Researcher: This site on the DUF1850 domain-containing protein from Halalkalibacter mixes exposed hydrophobic side chains with acidic groups and glycine-containing loops, so a binder has to cover greasy patches without stranding polar atoms. How does a three-helix minibinder of 63 residues manage that?

The target sequence is: MAFWRCLFIYPPHLAVNRYVTATDYLQLYDQTEGKVIWESPIIAEETFYHEYTHSVALTPVREYYKMNTEGNMVATESWVQSFGAGVPYERKDKLLYIDGFYVIEEEREVEALTIMPSSLFPHSFYFKENTVDLTTYEGHKLHIRIVRQ

The starting binder is: MSKEELEEILEKLRELMIQYEEKGGSYDLEKAPEDVTNEELKEYIIEERGLKTFEEYVERIKQ

A model of the two together, with the target as the first chain:
């Protein structure tokens, strides 16, 4: 009978488990300075959004995105409180209404979101429990993007 | 508020409006935001907000 308690501390499976894994990162990239100013791991179907004040309506706007299963960034929803001042009009009785917002659904793949923040109004980025105040980068060109590292 | 400060605010507003249009937004303006004059932009904001002066808008957006 073979005595095979071959559970050794240095098994070949640890050596065989040498592997290269790619991780997708959601990044705030400062193009003006040429550096990543914030990043976090992201997996498929996780969502993020940014919120800013519409400069004419003076009401909040949220724009939601996700990473799809292919690792691409997809615009999914716009949340608005007002349809005036250039906000696309929909019949209000056919839209979801959540937390004082009308929800406009879409599914549009984008390479990145380009933002040039302004100090005139609040502008924040949200992912999970993370919050970034984008107004501290006034005068910079920022990209919100997904990269594989 | 100085004339220079008002013009700076208008330029920042214009830039925000341009960005909004680039994302598919629109304004009830006859011209694109980059093509309207400062006076036209002030009048648009006054009318859209139901204000009497542009200075009221500026006071409203300040903390």
């Amino acid at each position: 009978m073979a005595f095979w308690r071959c559970l050794f501390i240095y098994p070949p499976h640890l050596a065989v488990n040498r592997y290269v894994t790619a991780t997708d990162y959601l990044q705030l990239y400062d193009q003006t300075e040429g550096k990543v100013i914030w990043e976090s791991p992201i997996i498929a179907e996780e969502t993020f959004y940014h919120e800013y004040t519409h400069s004419v309506a003076l009401t909040p706007v949220r724009e939601y995105y996700k990473m799809n299963t292919e690792g691409n960034m997809v615009a999914t929803e716009s949340w608005v409180q007002s349809f005036g001042a250039g906000v696309p009009y929909e019949r209000k009785d056919k839209l979801l209404y959540i937390d004082g917002f009308y929800v406009i659904e879409e599914e549009r793949e984008v390479e990145a979101l380009t933002i040039m923040p302004s100090s005139l109004f609040p502008h924040s980025f949200y992912f999970k429990e993370n919050t970034v105040d984008l107004t501290t980068y006034e005068g910079h060109k920022l990209h919100i993007r997904i990269v594989r590292q | 508020m100085s004339k220079e400060e008002l013009e700076e605010i208008l330029e920042k507003l214009r830039e925000l409006m341009i960005q909004y249009e680039e994302k598919g937004g629109s304004y009830d303006l006859e011209k694109a935001p980059e093509d309207v004059t400062n006076e036209e932009l002030k009048e648009y904001i006054i009318e859209e907000r139901g204000l009497k002066t542009f200075e009221e808008y500026v006071e409203r957006i300040k903390q």

Modeller: Every structure and binding effect I describe is computed, not measured. The binder's first helix runs past target L120, F121, M116 and Y52. The loop after it meets target G86 and V56, and the other two helices gather around target V56 and L58. Each design is compared with the incumbent, the best one so far.

Researcher: What does Y44->R do in the second helix?

Modeller: Predicted affinity falls sharply. Binder Y44 rests against target V56, and with arginine there is no reliable model of the complex. A flexible, charged side chain is probably a poor substitute for a ring covering a hydrophobic residue.

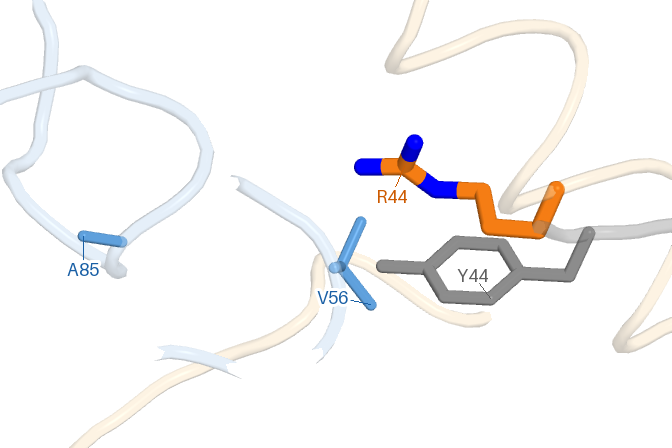
Y44->R near target V56 and A85, with the old side chain in gray, the new one in orange and target residues in blue. These views use one predicted model apiece and draw its polar contacts as dashes; the discussion ignores those that don't recur across predictions.

Researcher: And R49->E, on the same helix?

Modeller: It is predicted to bind worse. The arginine lies against target L58, whereas the glutamate meets target V56. Binder L13 and L16 gain contact with target S55, and binder M17 with V56, but binder E48 loses V56. The rearrangement may not make up for leaving L58.

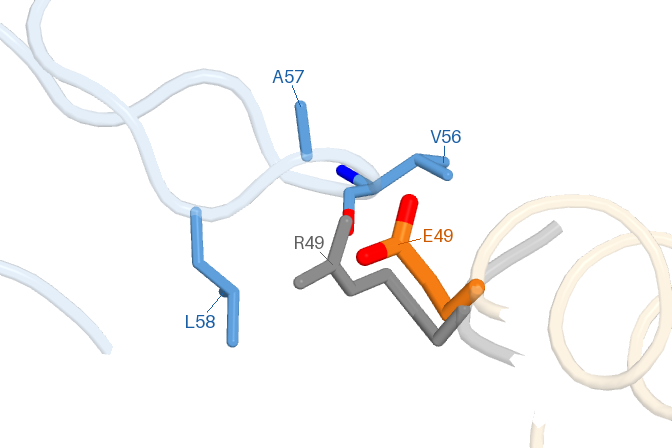
R49->E beside target V56, A57 and L58.

Researcher: How does M17->V fare in the first helix?

Modeller: That design is expected to be a much weaker binder. Both side chains only graze target S55, and binder Y27 and R49 even gain contacts, so the interface doesn't explain it. Valine's poor fit in helices might contribute.

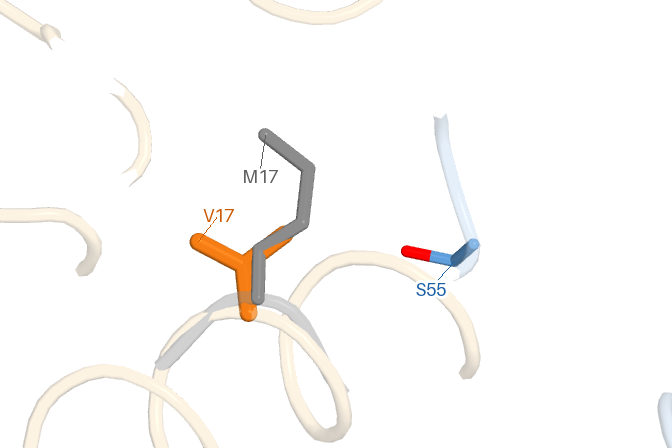
M17->V with target S55.

Researcher: What about an acid at binder position 44, Y44->D?

Modeller: Predicted affinity drops steeply, and the docking becomes uncertain. Since either charge does badly here, the likely problem is losing the tyrosine's cover over target V56.

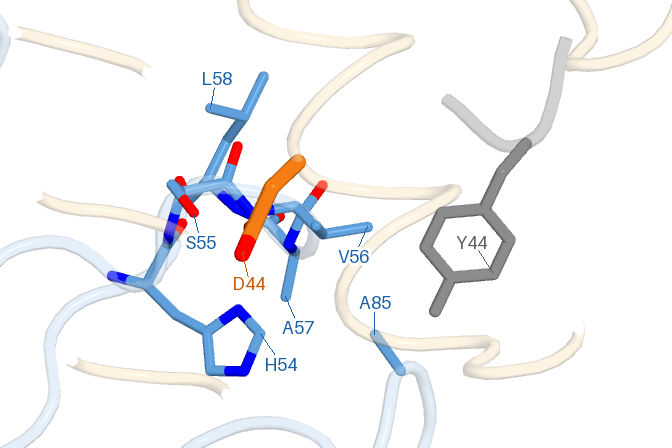
Y44->D laid onto the earlier design's pose, near target H54, S55, V56, A57, L58 and A85.

Researcher: What happens with Q19->S in the first helix?

Modeller: It is predicted to bind far worse, with no dependable pose. Binder Q19 lies along target M116 and hydrogen-bonds to its backbone. Serine is polar too, but presumably too short to do either job.

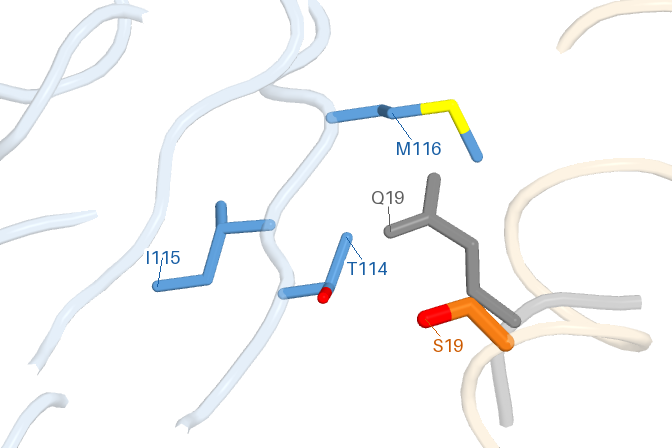
Q19->S beside target T114, I115 and M116.

Researcher: And S26->I, in the loop after that helix?

Modeller: Predicted affinity rises, and this design becomes the incumbent. The serine makes a backbone-to-backbone hydrogen bond with target G86, while the isoleucine merely brushes target G84, A85 and G86. Binder I61 also gains contact with target L120. The local contacts don't account for the gain, though a branched side chain might favor a useful loop shape.

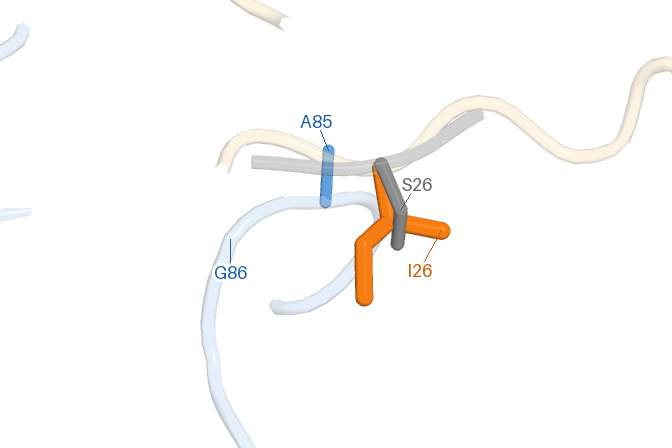
S26->I next to target A85 and G86.

Researcher: With I26 carried forward, what does K12->S do?

Modeller: The result is expected to be a far weaker binder, and its placement is unreliable. From the first helix, binder K12 hydrogen-bonds to target S119 and forms a salt bridge with target E138. Serine lacks both the charge and the reach, which probably costs the helix an anchor.

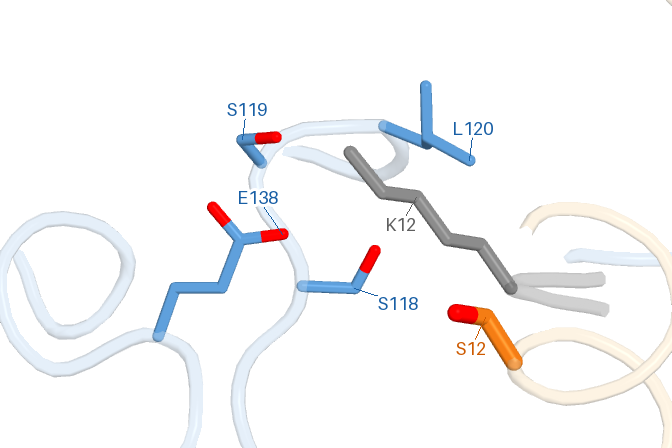
K12->S with target S118, S119, L120 and E138.

Researcher: How about R49->L?

Modeller: Predicted affinity is essentially unchanged, so the incumbent stays. Here binder R49 hydrogen-bonds to the backbone of target A57 and leans on L58, while leucine only skims target V56 and L58. Binder M17 and I45 pick up contact with V56, which may compensate.

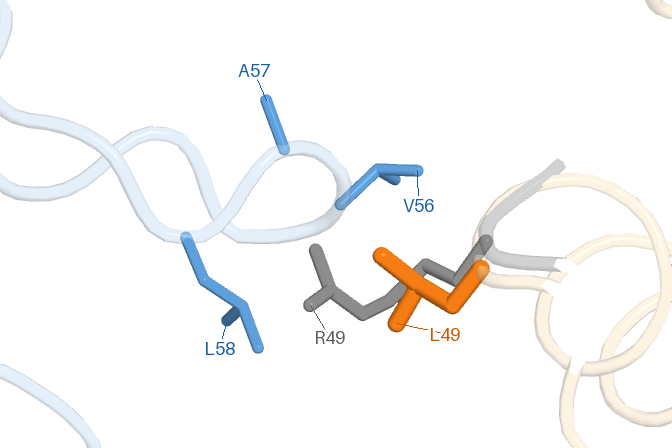
R49->L near target V56, A57 and L58.

Researcher: And R49->K, which keeps the charge?

Modeller: It is predicted to bind worse. The lysine hydrogen-bonds to the backbone of target V56 and A57 and touches V56 and L58. Binder I26 also settles against target G86, but binder Y44 loses V56. That loss may outweigh the additions, and positive charge alone evidently doesn't reproduce the arginine.

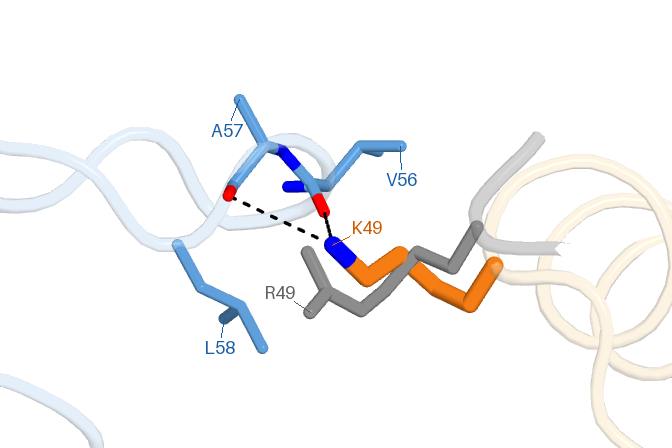
R49->K against target V56, A57 and L58.

Researcher: What does Y20->V do in the first helix?

Modeller: Predicted affinity falls a long way, and no trustworthy pose emerges. Binder Y20 sits against target H54 and A85 and hydrogen-bonds to the A85 backbone. Valine has neither the ring nor the hydroxyl, so it probably leaves a gap.

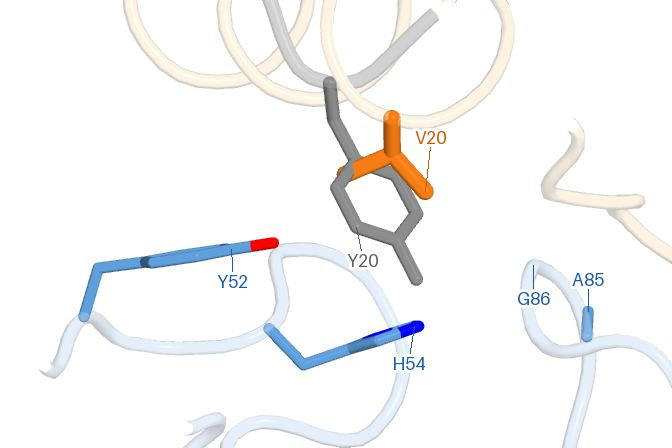
Y20->V with target Y52, H54, A85 and G86.

Researcher: What about I26->V in the loop?

Modeller: It is predicted to bind about as well, and I26 stays. Valine restores the backbone hydrogen bond to target G86, while binder I61 loses target L120. Both residues branch at the beta carbon, which fits the idea that loop shape matters here, without proving it.

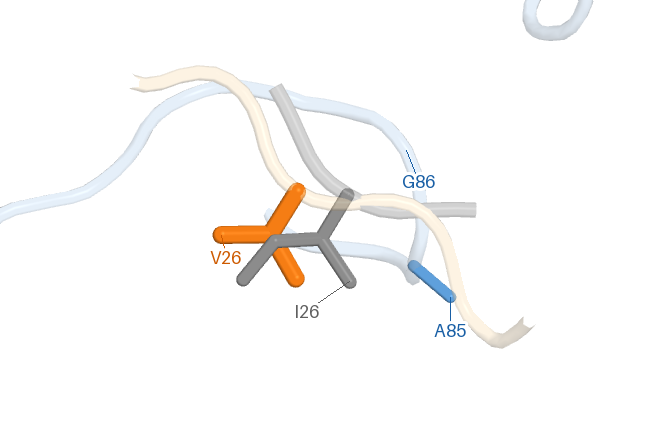
I26->V beside target A85 and G86.

Researcher: How does R49->M compare?

Modeller: This one is expected to be a weaker binder. Methionine keeps contact with target L58 but cannot make the arginine's bond to the A57 backbone. Binder M17 and Y20 gain contacts, while binder K12 loses its hydrogen bond to target S119 and binder I61 leaves target L120. Leucine is tolerated without the A57 bond, so the wider shifts may matter more.

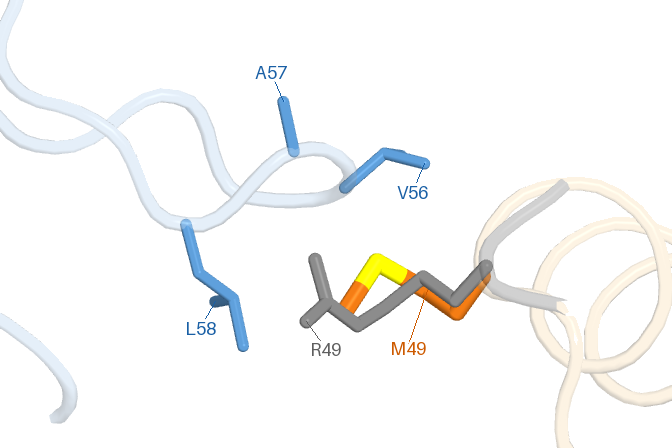
R49->M near target V56, A57 and L58.

Researcher: And Y20->F, which removes just the hydroxyl?

Modeller: Predicted affinity falls. The ring still meets target H54 and A85 and adds G86 and V87, but the hydrogen bond to the A85 backbone is gone, as is binder I61's contact with target L120. The loss is smaller than with valine, suggesting that ring and hydroxyl both contribute.

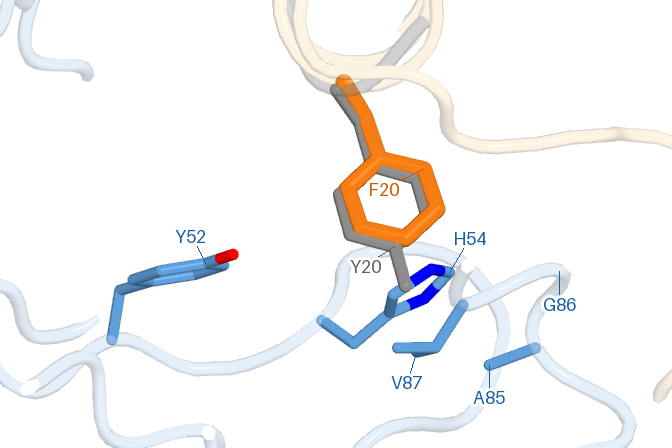
Y20->F among target Y52, H54, A85, G86 and V87.

Researcher: What comes of G25->A in the loop?

Modeller: It is predicted to bind much worse. The glycine has no lasting target contact, and alanine adds one with target G86. However, binder Y20 shifts from target H54 to Y52, binder K23 loses its hydrogen bond to Y52, and binder I61 loses target L120. Glycine may permit a turn that even a methyl group disturbs.

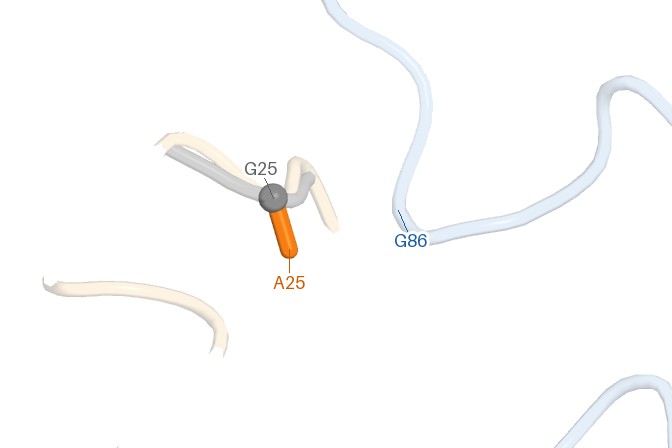
G25->A next to target G86.

Researcher: And Y27->E, further along that loop?

Modeller: Predicted affinity is greatly reduced. Binder Y27 covers target V56, whereas glutamate finds no steady partner. Binder Y20 gains hydrogen bonds to target S55, but binder I61 loses target L58 and L120. As at binder position 44, a charge seems unable to replace a ring beside V56.

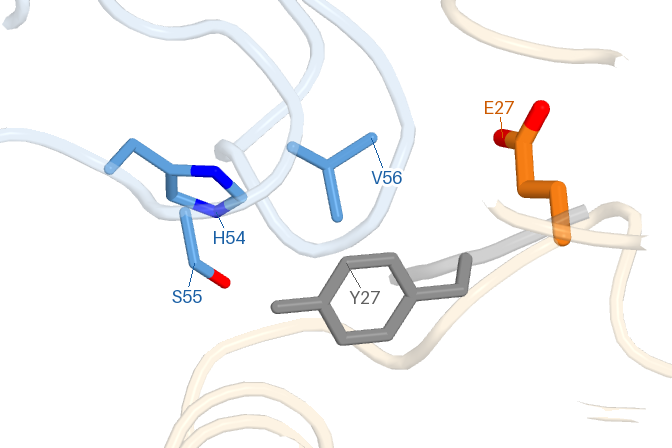
Y27->E with target H54, S55 and V56.

Researcher: What does E15->N do in the first helix?

Modeller: It is expected to be a stronger binder and takes over as the incumbent. Neither residue contacts the target consistently. Elsewhere, binder Y20 gains target Y52 and binder I45 gains target V56, while binder I61 loses target L120. The effect looks indirect, perhaps from removing a negative charge, and the contacts don't settle it.

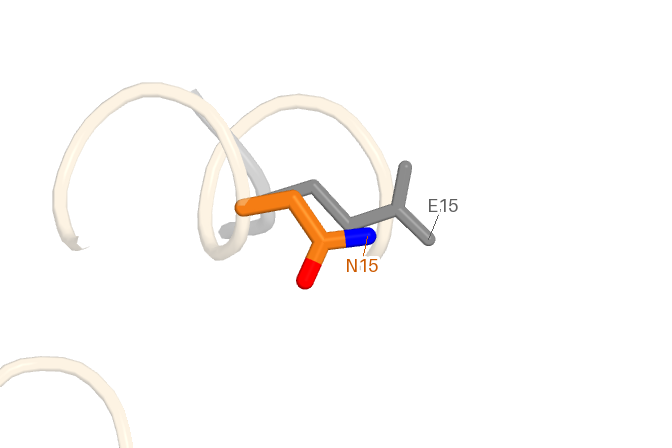
E15->N, with no target residue close enough to be drawn.

Researcher: With N15 and I26 in place, how about K23->R on that helix?

Modeller: Predicted affinity rises, making this the incumbent. The lysine hydrogen-bonds to target Y52 and forms a salt bridge with target E63. Arginine keeps both, lies against target H50, Y52 and L113, and adds a backbone hydrogen bond with target R108. Binder R49 also gains a bond to the target V56 backbone, though binder L16 loses target L120. The broad, flat guanidinium group probably fills this partly aromatic spot better than lysine's small tip.

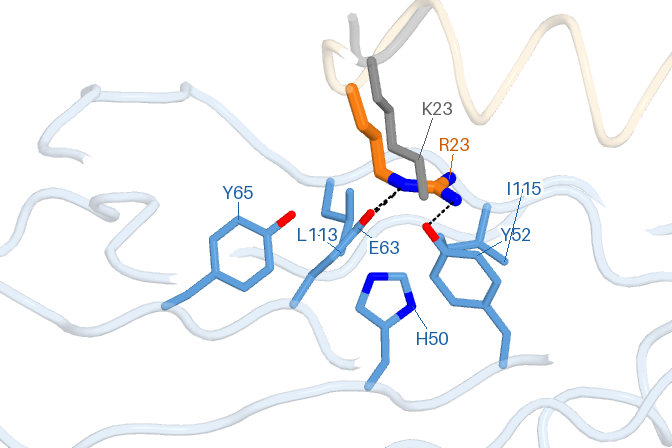
K23->R among target H50, Y52, E63, Y65, L113 and I115.

Researcher: What about I9->R, earlier in the same helix?

Modeller: It is predicted to bind far worse, and the complex cannot be placed reliably. Binder I9 has only glancing contact with target L120, too little to explain that. Arginine may suit the hydrophobic surroundings poorly or disturb the binder's own packing.

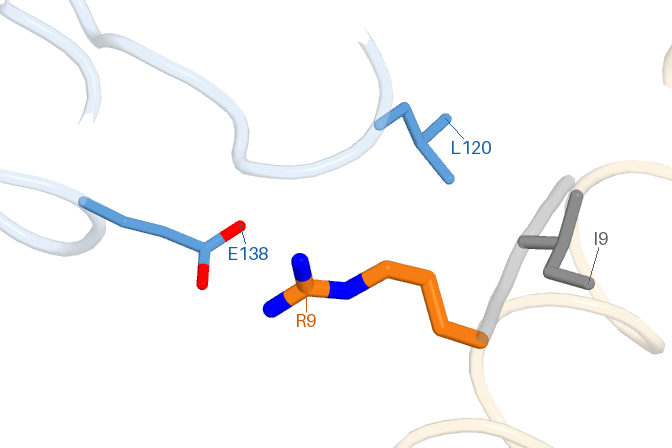
I9->R laid onto the earlier design's pose, near target L120 and E138.

Researcher: And E48->Q in the second helix?

Modeller: Predicted affinity holds roughly level, and E48 stays. Both side chains rest against target V56, suggesting that their similar shape matters more than the charge.

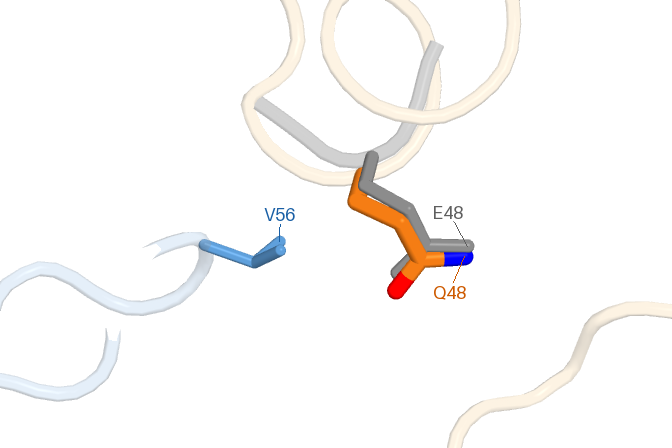
E48->Q beside target V56.

Researcher: Which design is best overall?

Modeller: The one carrying E15->N + K23->R + S26->I. It is predicted to bind far better than the start, with a confidently modelled interface.

Its sequence is: MSKEELEEILEKLRNLMIQYEERGGIYDLEKAPEDVTNEELKEYIIEERGLKTFEEYVERIKQ

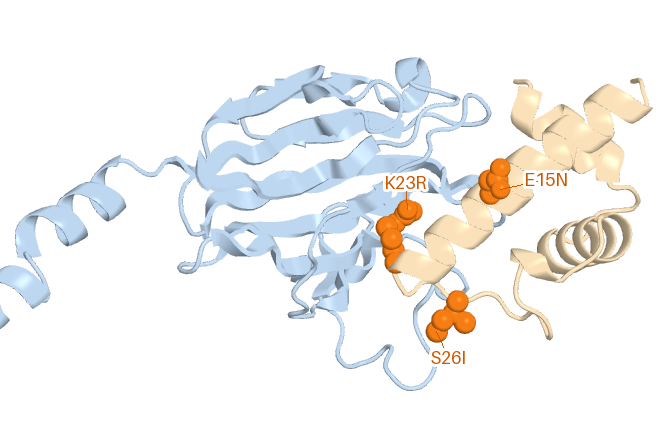
The whole final complex, with the target in pale blue, the binder in pale orange and the side chains that differ from the start as orange spheres.

Researcher: So what does this target want from a binder?

Modeller: The predictions favor long side chains with well-placed polar tips on the first helix. Binder K12 pairs with target S119 and E138, binder Q19 reaches the target M116 backbone, and binder R23 engages target Y52 and E63. Between them, binder Y20 offers a ring to target H54 and a hydroxyl to the A85 backbone.

They also favor hydrophobic cover, with binder Y27 and Y44 over target V56. Binder L16 and I61 meet target F121, and binder Y57 meets target L58 and bonds to the S55 backbone, although those three binder positions are not varied here. Binder position 49 does best with arginine or leucine, and 48 accepts glutamate or glutamine. Binder positions with little direct contact matter too: the predictions favor I9, N15, M17, G25 and isoleucine or valine at 26.

On this evidence, avoid shortening the binder's polar anchors, putting charges in place of its I9, Y27 or Y44, or adding a side chain at its G25. Don't judge an edit by its new contacts alone, because several designs gain some and are still predicted to bind worse.